Our starting design is a nanobody of 118 residues, modelled against a chalcone isomerase domain-containing protein from Gammaproteobacteria. Its CDR2 lies along the target's stretch from R68 to K77.

Wait for the sequences before placing those numbers, which run sequentially along each chain rather than following an antibody scheme.

The target is: MKYLPIIMALTLGGMAPSPAWSQVSFKAVGEGVMSYMFWDLYRAKLATTDGDYQAGEHPVRLTLTYLRDIEASDIVKATFDQWRHLDKAQYVSEYGDTLQGLWPDITEGDSLAFETNEQGVGTFYYNGEKLQTIEQQAFSEAFLAIWLSPNTSEPKLRQKLIGASE

The starting nanobody is: QVQLVETGGGLVQPGGSLKLSCAASGSTSTITAMGWYRQAPGKQRELVATMLFSSPLYSEDSVKGRFTISRDNAKNTVYLQMNSLKPEDTAVYYCNANNMFNPEYDYWGQGTQVTVSS

The binder's CDR2 makes hydrogen bonds around the target's D74, while its CDR3 rests on the target's M34, Y36, A78 and Q82. The binder's L47, T50 and Y58 lie against the target's W39. These structures and all the binding effects are model predictions, and experiments might tell a different story. Every swap is made in the binder, and each mutant is compared with the reference, the best design so far.

L57→D, when placed in the starting design, shifts predicted binding unfavorably. This CDR2 leucine lies against the target's Y36 and makes a backbone hydrogen bond to its R68. Aspartate gives up both and meets the target's F38 and W39 instead, while the binder's A33 and L47 lose their hold on Y36 and W39 respectively. A charge is probably poorly accommodated among these aromatic rings. We keep the leucine.

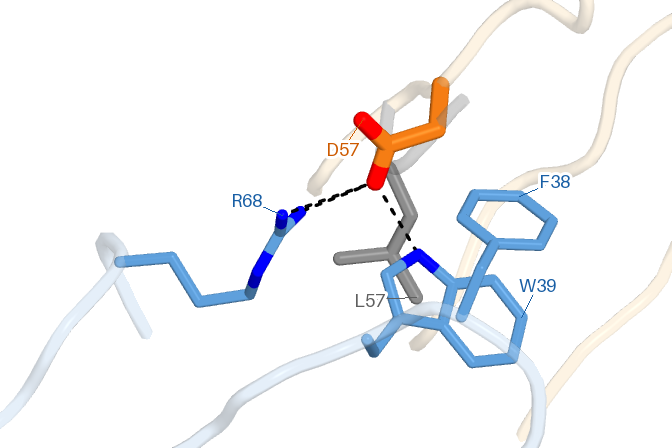
L57→D near the target's F38, W39 and R68, with the old binder laid onto the new pose, the old side chain gray, the new one orange and target residues blue. Throughout, dashed lines are the polar contacts of just the one model drawn; some don't hold up in repeat predictions, and the text doesn't count them.

Now we evaluate S54→P, and the result is a far looser predicted binder than the reference. This CDR2 serine touches the target's E71, hydrogen-bonds to S73 and reaches D74 through its backbone. With proline, no reliable binding arrangement emerges, so we cannot describe new contacts. Proline has neither a hydroxyl nor a backbone NH and restricts the loop's shape, any of which could matter. Serine stays.

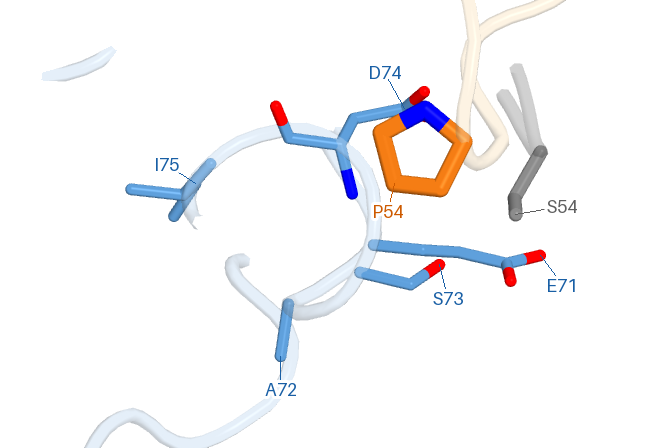
S54→P, with the mutant laid onto the earlier design's pose beside the target's E71 through I75.

F53→M, compared with the reference, produces about equivalent predicted binding. Both side chains at this CDR2 position rest on the target's K77, and the backbone hydrogen bond to D74 survives. A flexible hydrophobic chain apparently serves as well as a ring here. With nothing gained, the reference stands.

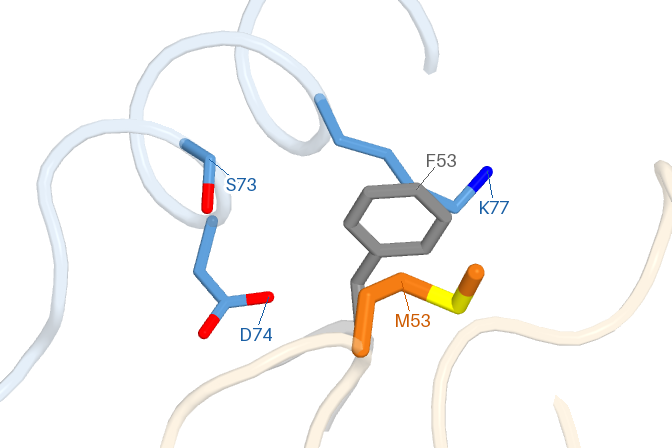
F53→M beside the target's S73, D74 and K77.

Consider A33→G, which tends to leave computed binding alone. The methyl group of this CDR1 alanine touches the target's Y36, whereas glycine hardly reaches it. The binder's N98 now settles against that ring, perhaps making up the difference. We retain alanine.

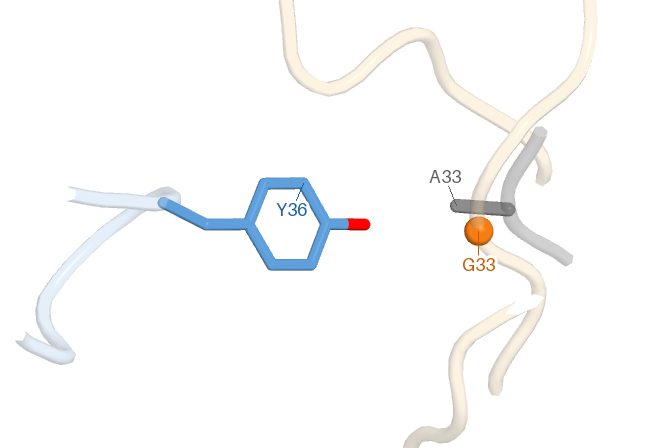
A33→G next to the target's Y36.

Placed in the reference, S29→F shifts predicted binding favorably. In CDR1, serine only grazes the target's K77, but phenylalanine lies against R84, and an aromatic ring can be a good partner for arginine's long chain and flat charged tip. CDR2 adjusts too. The binder's L52 trades the target's D74 for L41, F53 rests on D74 and A78 but loses its backbone hydrogen bond, and S54 lets go of S73. The gain may come from either region. This mutant becomes the reference.

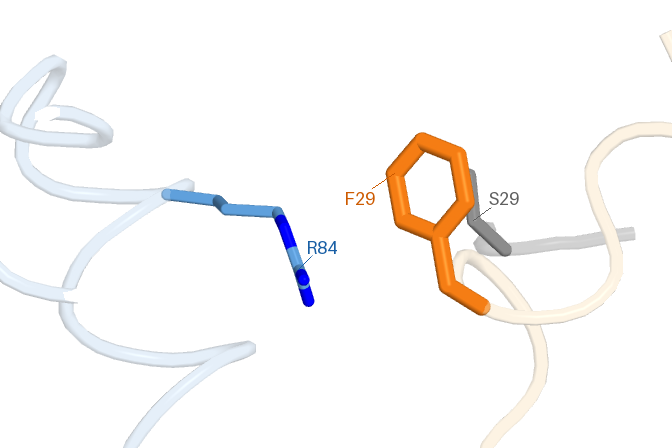
S29→F with the target's R84.

With S54→H under evaluation, we get a looser predicted binder than the new reference. Here serine's side chain hydrogen-bonds to the target's E71 and D74. Histidine keeps the backbone bond to D74, but its side chain bonds to S73 instead. Nearby, the binder's L52 leaves the target's Y36 and L41, although F53 and S55 gain hydrogen bonds. Taken with proline, this suggests that the site prefers a small hydroxyl. We stay with serine.

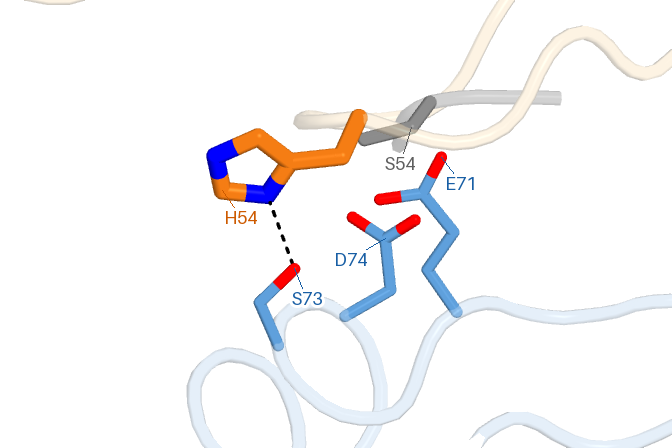
S54→H among the target's E71, S73 and D74.

F101→L, set against the reference, produces looser binding in the model. This CDR3 ring spans the target's M34, A78, D81 and Q82. Leucine reaches only D81 and Q82, and a new hydrogen bond from the binder's T30 to D81 does not make up for it. The smaller side chain seems to leave the hydrophobic part of the patch uncovered. Phenylalanine remains.

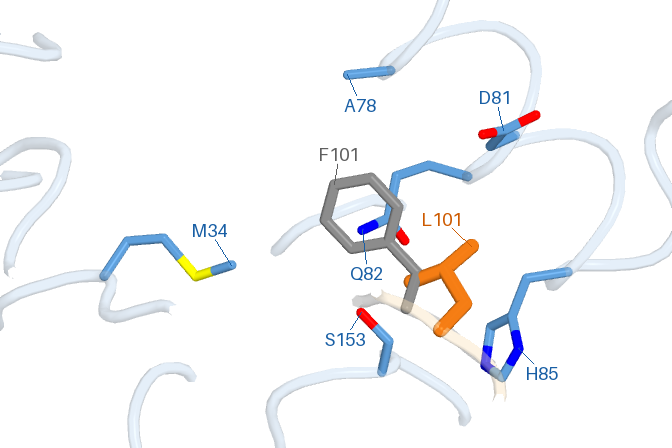
F101→L amid the target's M34, A78, D81, Q82, H85 and S153.

Take F101→E, which worsens predicted binding by a large margin. Glutamate hydrogen-bonds to the target's Q82 but supplies none of the ring's packing, and the binder's L52 comes away from the target's Y36. The swap also brings a negative charge toward the acidic D81, which may explain why it costs more than leucine does. We discard it.

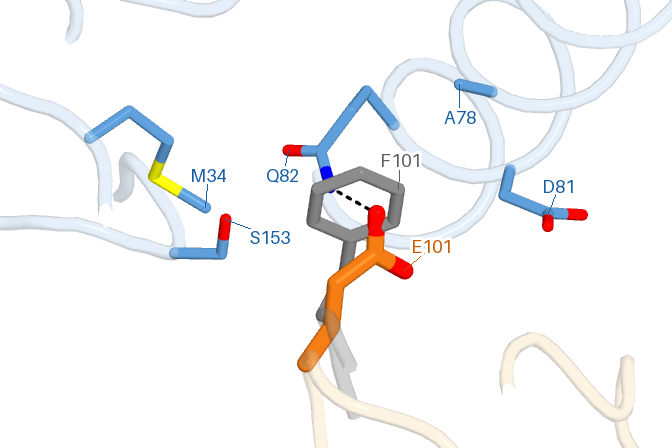
F101→E with the target's M34, A78, D81, Q82 and S153.

L57→N, when placed in the reference, leaves predicted binding about where it was. Leucine now contacts the target's Y36, W39 and R68, while asparagine sits on F38 and W39, and the whole pose shifts. The binder's T30, L47 and L52 gain contacts as A33, F53 and S54 lose some. Aspartate finds the same aromatic pair and fares worse, so charge may be the difficulty, though the two swaps are made in different references. Leucine stays.

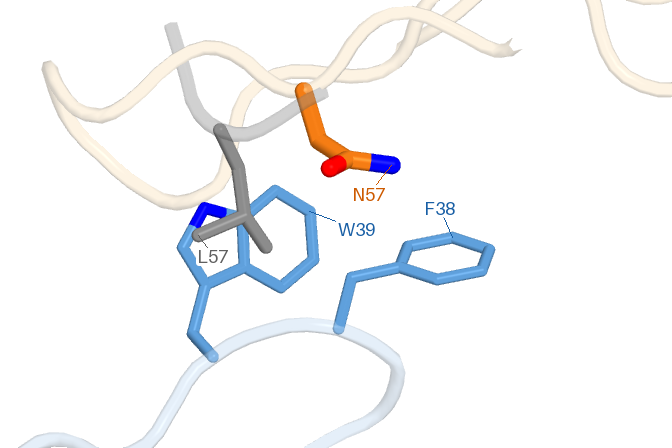
L57→N by the target's F38 and W39, with the old binder laid onto the new pose.

We turn to M100→L, and the resulting mutant is predicted to bind more loosely than the reference. This CDR3 methionine rests on the target's Y36 and L41. Leucine keeps both and adds M34, so the contacts do not explain the loss. Perhaps an unbranched, flexible chain fits more comfortably. We keep methionine.

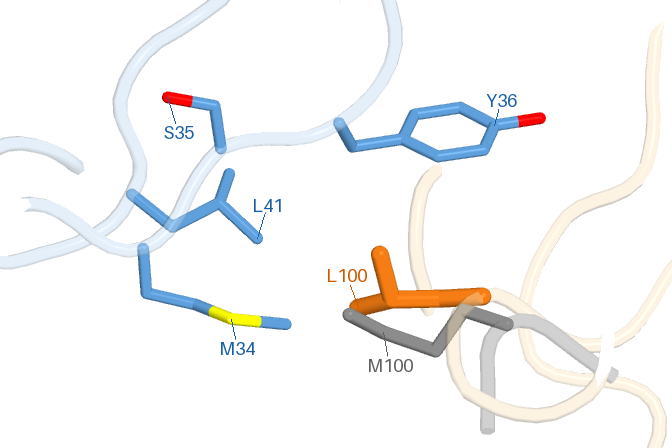
M100→L against the target's M34, S35, Y36 and L41.

S55→L, compared with the reference, produces far tighter predicted binding. Although this CDR2 serine makes hydrogen bonds in the starting design, in the present reference it only brushes the target's D69. Leucine comes lightly against L41, R68, D69, I70 and D74. Elsewhere, the binder's L47 gains the target's M37, while Y58 loses W39 and M100 loses L41. Such slight contacts hardly account for so large a gain, though leucine may help fill a partly hydrophobic space near L41 and I70. We carry it forward as the reference.

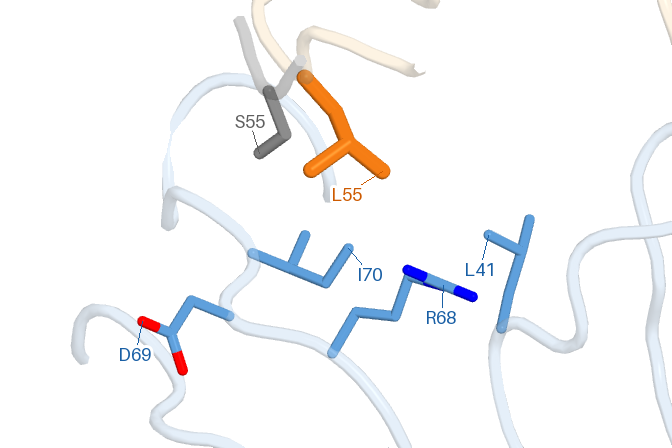
S55→L near the target's L41, R68, D69 and I70.

Consider L55→V, which leaves computed binding essentially unchanged. Valine skims the same target residues except L41, which the binder's M100 touches again. The position seems to welcome a branched hydrophobic side chain without needing leucine's full length. The reference keeps L55.

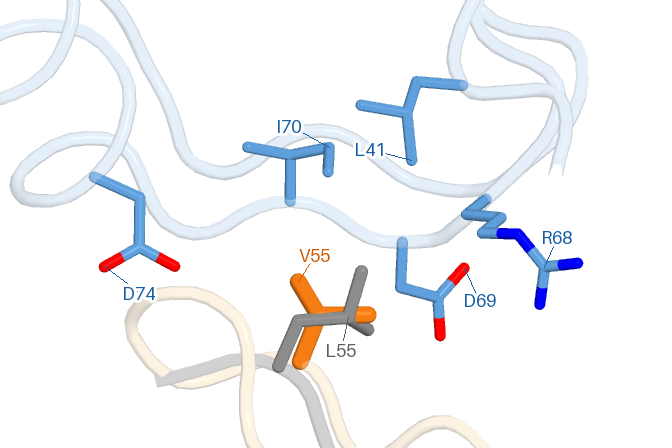
L55→V near the target's L41, R68, D69, I70 and D74.

Put into the reference, L52→K shifts predicted binding sharply for the worse. This CDR2 leucine nestles against the target's Y36 and L41, and with lysine the model cannot settle on a trustworthy pose. The likely problem is burying a positive charge against a hydrophobic surface. We leave L52 in place.

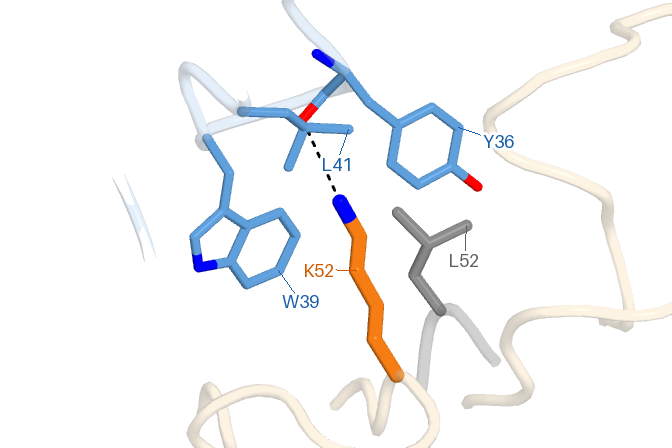
L52→K with the target's Y36, W39 and L41.

We evaluate F101→L again, now with L55 present, and the mutant is a looser predicted binder than the reference. The ring here reaches the target's S153 as well as M34, A78, D81 and Q82, while leucine again holds only D81 and Q82. The binder's T30 picks up D81 and Y58 regains W39, but L47 loses M37. Seeing this in both backgrounds strengthens the case that the ring's breadth matters, and we keep it.

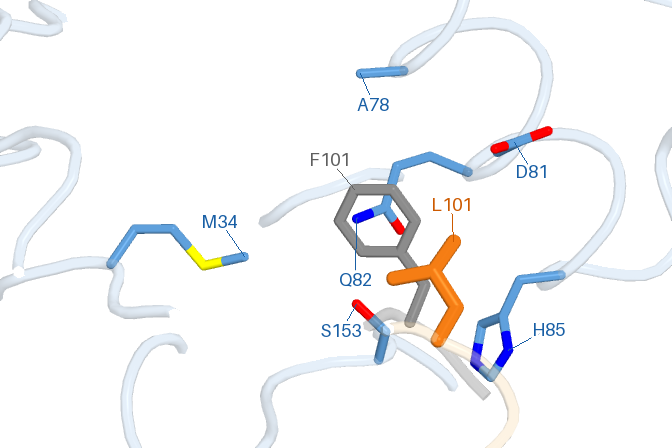
F101→L in the L55 background, with the target's M34, A78, D81, Q82, H85 and S153.

T32→N, compared with the reference, produces tighter predicted binding. Threonine at this CDR1 position scarcely meets the target's D81, whereas asparagine hydrogen-bonds to it. Its amide plausibly has the reach to donate to that carboxylate. The binder's M100 also gains the target's M34 and L41, while A33 leaves Y36. We adopt this swap.

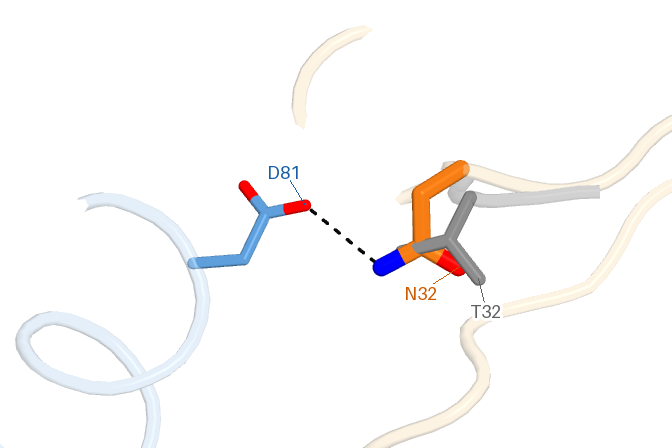
T32→N beside the target's D81.

The best design overall therefore carries S29→F, S55→L and T32→N. It is predicted to bind far better than the start, and its interface is modelled with confidence.

Its sequence is: QVQLVETGGGLVQPGGSLKLSCAASGSTFTINAMGWYRQAPGKQRELVATMLFSLPLYSEDSVKGRFTISRDNAKNTVYLQMNSLKPEDTAVYYCNANNMFNPEYDYWGQGTQVTVSS

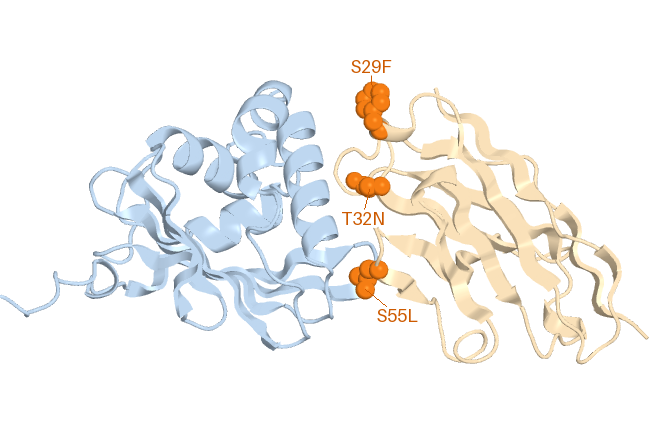
The whole final complex, with the target pale blue, the binder pale orange and the side chains that differ from the start as orange spheres.

So what does this target want? The predictions favor hydrophobic cover over its M34, Y36, W39 and L41, supplied chiefly by the binder's L52 and M100, with L47, T50 and L57 alongside. They favor a broad aromatic ring at binder position 101, reaching from the target's M34 to the helix bearing A78, D81 and Q82. Position 53 accepts phenylalanine or methionine. Leucine or valine at 55 and phenylalanine at 29 are also favored, although neither position makes a firm contact in the final model, so the reasons remain uncertain.

Around that core, the predictions favor compact, neutral hydrogen-bonding side chains: serine at 54 for the target's E71 and D74, and asparagine at 32 for its D81. The binder's N98 and N102 bond to the target's Y36 and H85, though neither is tested by a swap. Also untested is the binder's framework R71, whose positive charge sits close to the target's K77.

The predictions argue against lysine at 52, aspartate at 57, glutamate at 101, proline or histidine at 54, and leucine at either 100 or 101.